The binder covers a largely positively charged surface of the Nmd3 N-terminal domain-containing protein from a Candidatus Woesearchaeota archaeon. Here a helix bearing leucines, arginines and a lysine lies beside strands and loops with more basic side chains.

Target sequence: MQKQKHAKYYEGILQLRNPTKEIISFVRKKIEKSRTNIAKEIRLKNGIDLYLSSQRFTRQLGLLLQKRFPGILITSRKLHTISKKTGKRLYRVTVLFKYLPIKLGKQITFKGMKLTVVQIERNTIIAKELSGKKHKIKLKELADLILP

Starting binder, a 93-residue minibinder: NEELKKSVRKVIDKLIKKLKELRKSGISAAEIAEVMEDFFNDEMVELFDEWEGEDDEETDELYDELYDFWDDIQDELLEEEAEEEEEKKEEKQ

All structures and outcomes here are computed, and none has been measured. Each variant is compared with the template, the best design up to that point.

## Variant 1: E57Q

Is the E57Q variant predicted to bind worse than the template?

Result: No, they are comparable, so Glu57 stays. In the binder's third helix, it only grazes the target's Gln2, Lys3 and Arg35, and glutamine likewise just brushes Met1 and Gln2. Nearby backbone hydrogen bonds with target Arg35 disappear at no evident cost.

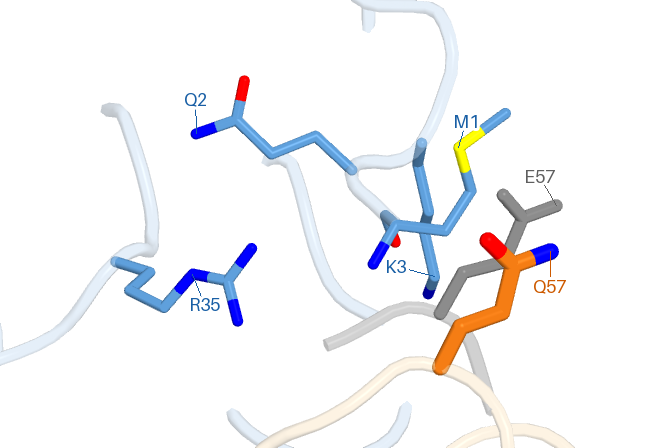
E57Q near target Met1, Gln2, Lys3 and Arg35, with the old side chain gray, the new one orange and target residues blue. Each close-up shows one of several predicted models, with close polar atoms joined by dashes; a bond that most other predictions lack is treated as absent in the text.

## Variant 2: E54Q

Would E54Q bind less well than the template?

Result: No, it is predicted to bind better and becomes the template. The binder's loop residue Glu54 skims target Arg56, while glutamine makes no lasting contact. The gain may be indirect: Arg56 trades its salt bridge from binder Asp55 to Asp64, and binder Asp49 and Tyr67 settle against target Lys67 and Gln60, respectively.

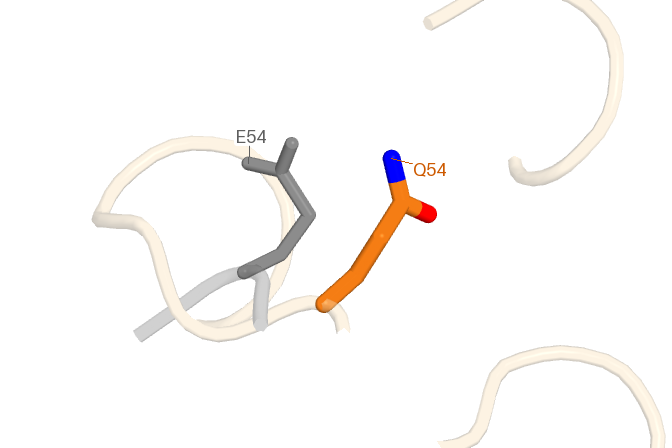
E54Q, with no target residue near enough to draw.

## Variant 3: D38L

Is it true that D38L would leave binding unaffected?

Result: No, predicted binding drops. Asp38, in the binder's second helix, forms a salt bridge with target Arg122 and a hydrogen bond with Asn123. Leucine merely rests against Asn123, probably a poor exchange beside this polar loop.

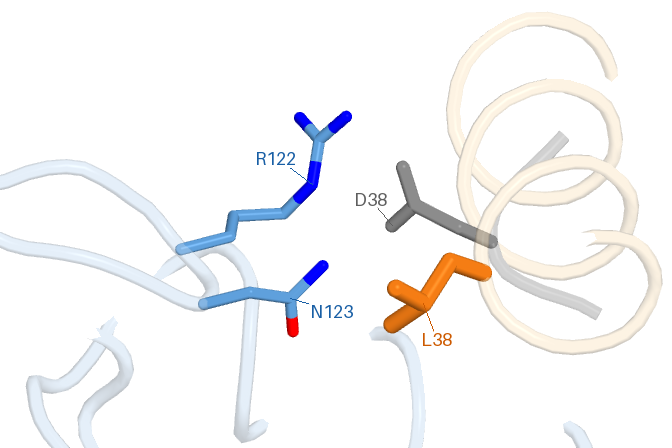
D38L beside target Arg122 and Asn123.

## Variant 4: D55K

What does D55K do to affinity for the target?

Result: It leaves predicted affinity about the same, and the template stands. The binder's loop residue Asp55 pairs with target Arg35, whereas lysine only brushes Lys33. Tolerance of a charge reversal suggests that this salt bridge contributes little.

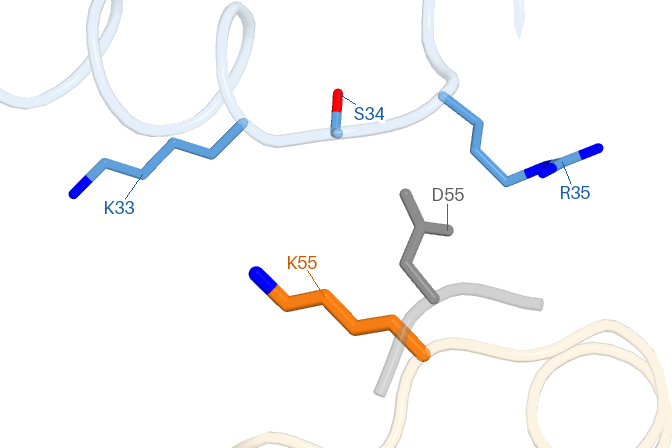
D55K near target Lys33, Ser34 and Arg35.

## Variant 5: D75H

Is the D75H variant worse at binding than the template?

Result: Yes, far worse in the prediction. Asp75, in the binder's third helix, bridges target Arg77 and Arg89 and hydrogen-bonds to Tyr91. Histidine hardly reaches Arg77, and the contacts gained with E54Q vanish too. This basic cluster appears to need a negative partner.

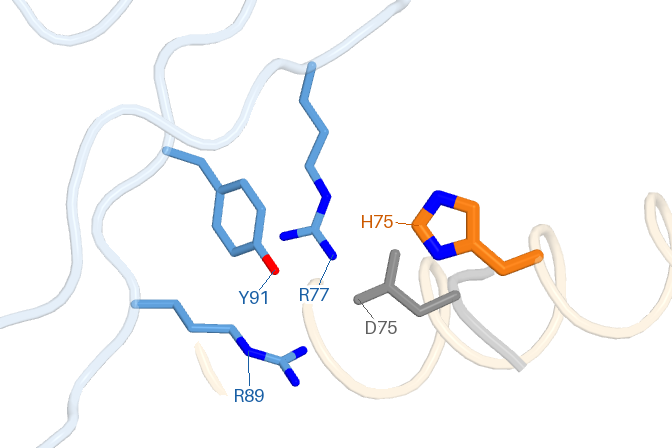
D75H with target Arg77, Arg89 and Tyr91.

## Variant 6: Y63D

Would Y63D bind less well than the template?

Result: Yes, predicted binding is far weaker. Tyr63, in the binder's third helix, lies against target Arg56; with aspartate, the binder cannot be placed reliably. An aromatic ring offers arginine a broad surface that a small acid presumably cannot replace.

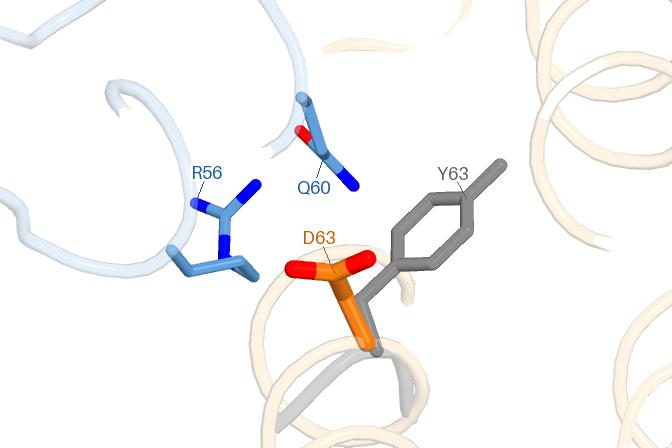
Y63D laid onto the earlier design's pose, near target Arg56 and Gln60.

## Variant 7: D71I

Is it true that D71I would leave binding unaffected?

Result: No, predicted binding falls sharply. Asp71, also in the binder's third helix, forms salt bridges with target Arg59 and Arg77 and sits against Tyr91. Isoleucine cannot pair with these charges, which may be why no dependable binding position emerges.

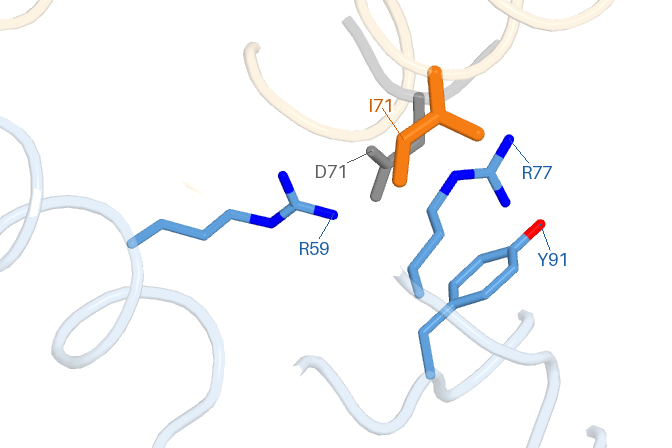
D71I with target Arg59, Arg77 and Tyr91.

## Variant 8: D71W

What does D71W do to affinity?

Result: It greatly reduces predicted affinity. Tryptophan can stack with arginine, yet the binder's placement is again uncertain. A bulky ring seems no substitute for aspartate's salt bridges.

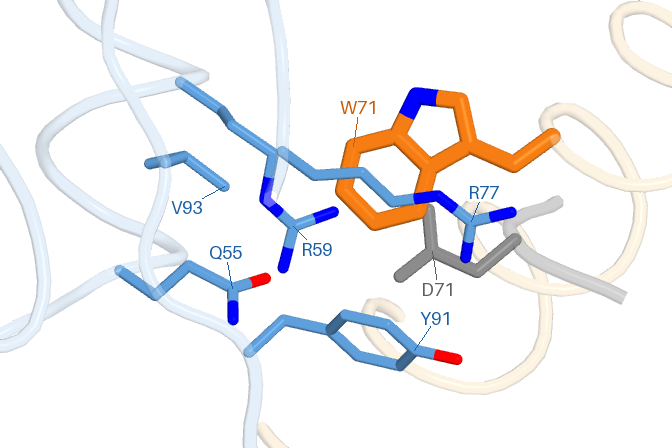
D71W with target Gln55, Arg59, Arg77, Tyr91 and Val93.

## Variant 9: D71K

Is the D71K variant worse at binding than the template?

Result: Yes, it is predicted to be far worse. Lysine keeps no stable target contact, plausibly repelled by the arginines that aspartate attracts. The binder shifts, breaking its salt bridges from Asp49 to target Lys67 and from Asp60 to target Arg35.

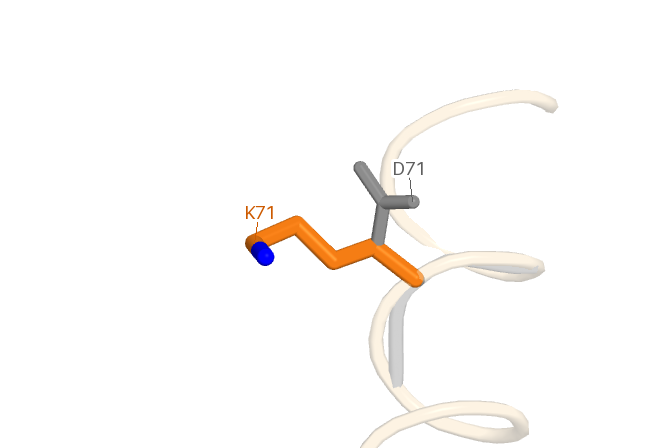
D71K with the old binder laid onto the new pose and no target residue near enough to draw.

## Variant 10: D60N

Would D60N bind less well than the template?

Result: No, it is expected to bind better and becomes the template. Asp60, early in the binder's third helix, forms salt bridges with target Arg35 and Arg56. The similarly sized asparagine gives these up but still lies against Arg56. The contacts do not explain the gain.

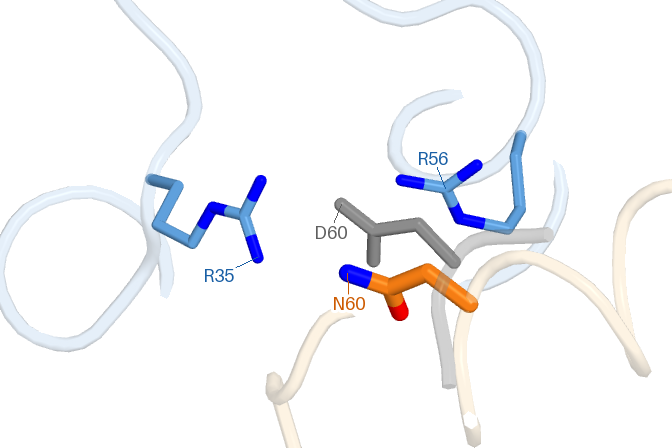
D60N beside target Arg35 and Arg56.

## Variant 11: D71E

Is it true that D71E would leave binding unaffected?

Result: No, predicted binding drops steeply, although glutamate keeps aspartate's contacts with target Arg59, Arg77 and Tyr91. Binder Gln74 loses its hydrogen bond to Arg77, and binder Phe48 parts from target Leu63. The extra carbon may displace the binder, suggesting that length matters here as well as charge.

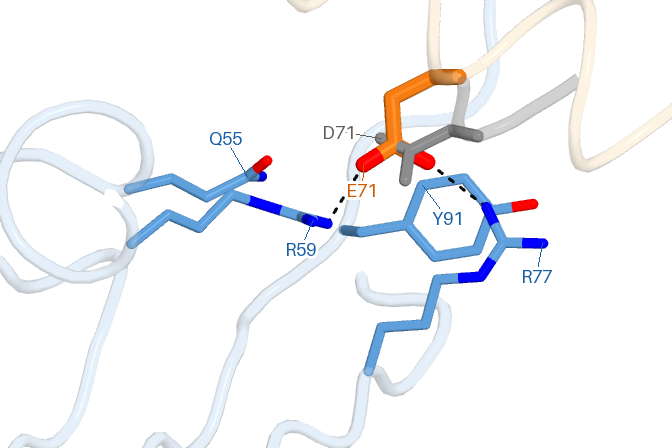
D71E with target Gln55, Arg59, Arg77 and Tyr91.

## Variant 12: N60Q

What does N60Q do to affinity?

Result: It reduces predicted affinity. Both amides rest against target Arg56, so the contacts give no clear reason. The longer side chain may simply fit less well.

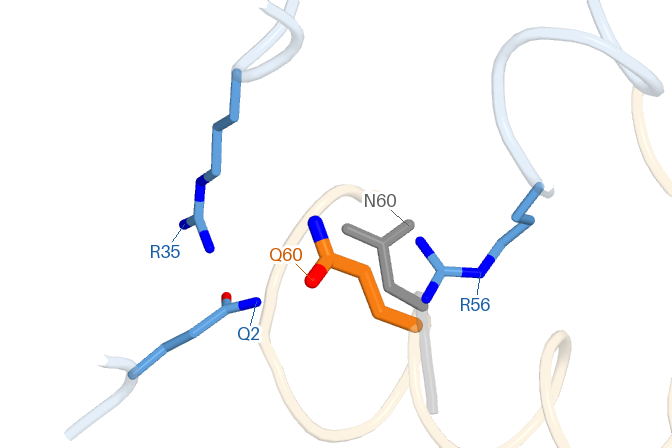
N60Q near target Gln2, Arg35 and Arg56.

## Variant 13: D56P

Is the D56P variant worse at binding than the template?

Result: No, it is predicted to be far better and becomes the template. Binder Asp56 only grazes target Arg35, and proline has no persistent target contact. Binder Tyr63 now also meets target Gln60, though some contacts are lost, including binder Glu52's salt bridge to target Lys30. Proline often suits the start of a helix and may steady the third helix here.

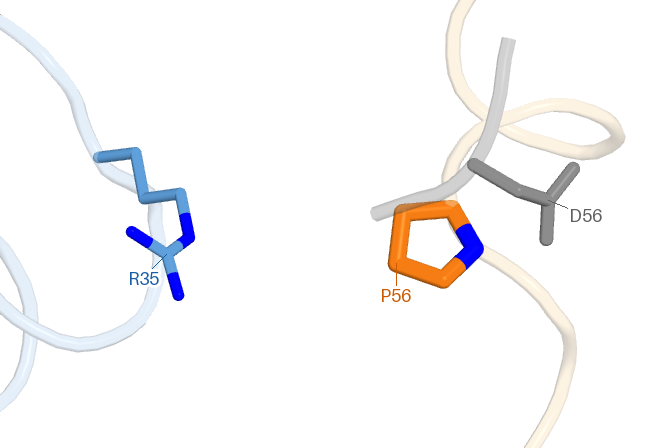
D56P near target Arg35.

## Variant 14: N41T

Would N41T bind less well than the template?

Result: Yes, far less well in the model. Asn41, in the binder's second helix, nestles against target Leu63, while threonine only skims Leu63, Gln66 and Arg122. Binder Met44 gains contact with Leu63, but binder Tyr63 leaves target Gln60. Threonine's branched shape may suit both this spot and the helix poorly.

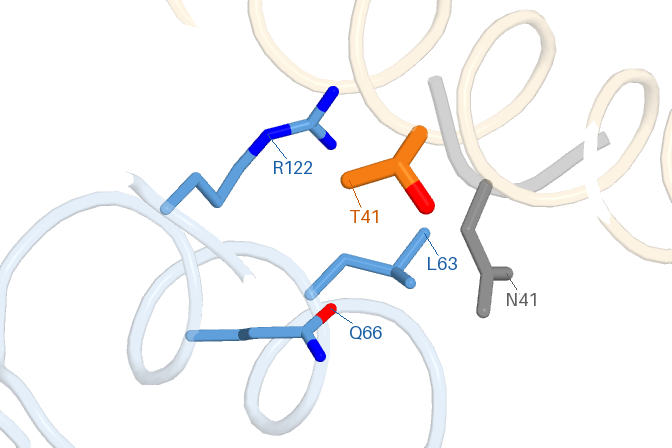
N41T with target Leu63, Gln66 and Arg122.

## Variant 15: N60L

Is it true that N60L would leave binding unaffected?

Result: No, predicted binding falls a long way. In this template, binder Asn60 hydrogen-bonds to target Arg56 and lies against it. Leucine makes only glancing contact with target Arg56 and Gln60, and binder Tyr63 loses its hold on Arg56. Taken together, the mutations here suggest a preference for a short, neutral, polar side chain.

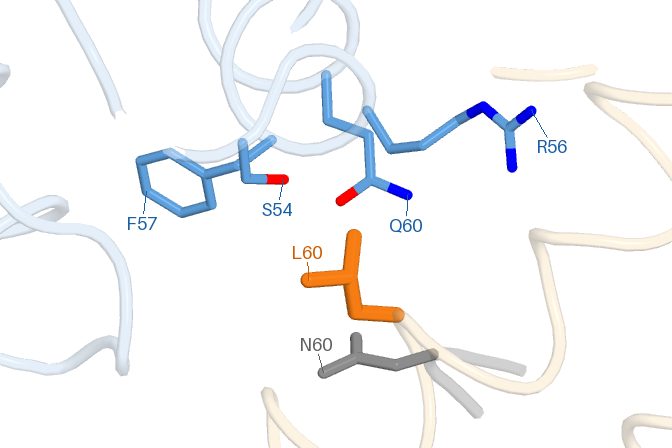
N60L with target Ser54, Arg56, Phe57 and Gln60.

## Variant 16: E34Y

What does E34Y do to affinity?

Result: It greatly reduces predicted affinity. Glu34, in the binder's second helix, forms a salt bridge with target Lys138; tyrosine leans on Lys140 instead. Binder Tyr67 and Asp71 also lose contact with target Gln60 and Tyr91, respectively. The charge pair probably helps hold the binder in place.

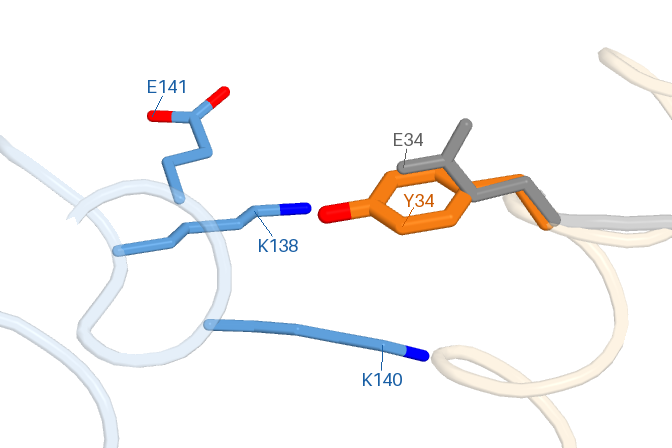
E34Y near target Lys138, Lys140 and Glu141.

## What the predictions favor

The best design carries E54Q+D56P+D60N. It is predicted to bind far better than the starting binder, with a confidently modelled interface.

Final sequence: NEELKKSVRKVIDKLIKKLKELRKSGISAAEIAEVMEDFFNDEMVELFDEWEGQDPEETNELYDELYDFWDDIQDELLEEEAEEEEEKKEEKQ

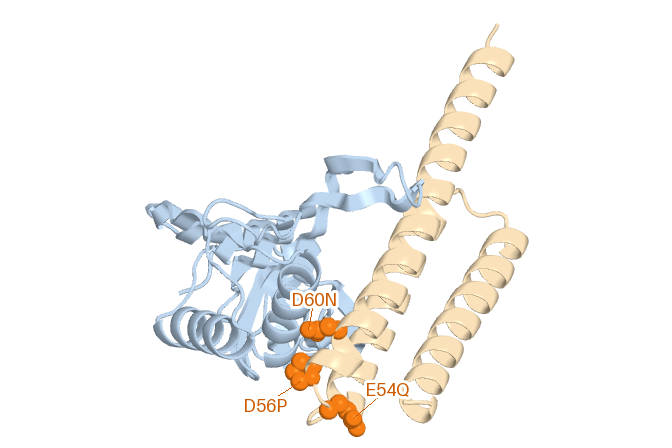
The final complex, with the target pale blue, the binder pale orange and side chains that differ from the start shown as orange spheres.

The predictions favor acids facing the target's basic clusters: binder Asp71 at Arg59 and Arg77, Asp75 at Arg77 and Arg89, and Glu34 and Asp38 at Lys138, the final partner of both. Along the target's helix, they favor the binder's aromatic Tyr63 and short, polar Asn60 at Arg56, and Asn41 at Leu63. Binder Val45, Phe48 and Tyr67 also cover this helix, though no mutation tests them.

Acidity does not help everywhere. Neutral Gln54 and Pro56 improve predicted binding without steady target contact, and positions 55 and 57 tolerate losing their acids. The changes to avoid are replacing the anchoring acids with hydrophobic or basic side chains, lengthening Asp71 or Asn60 by even one carbon, putting leucine at 60 or threonine at 41, and trading Tyr63's ring for a small acid.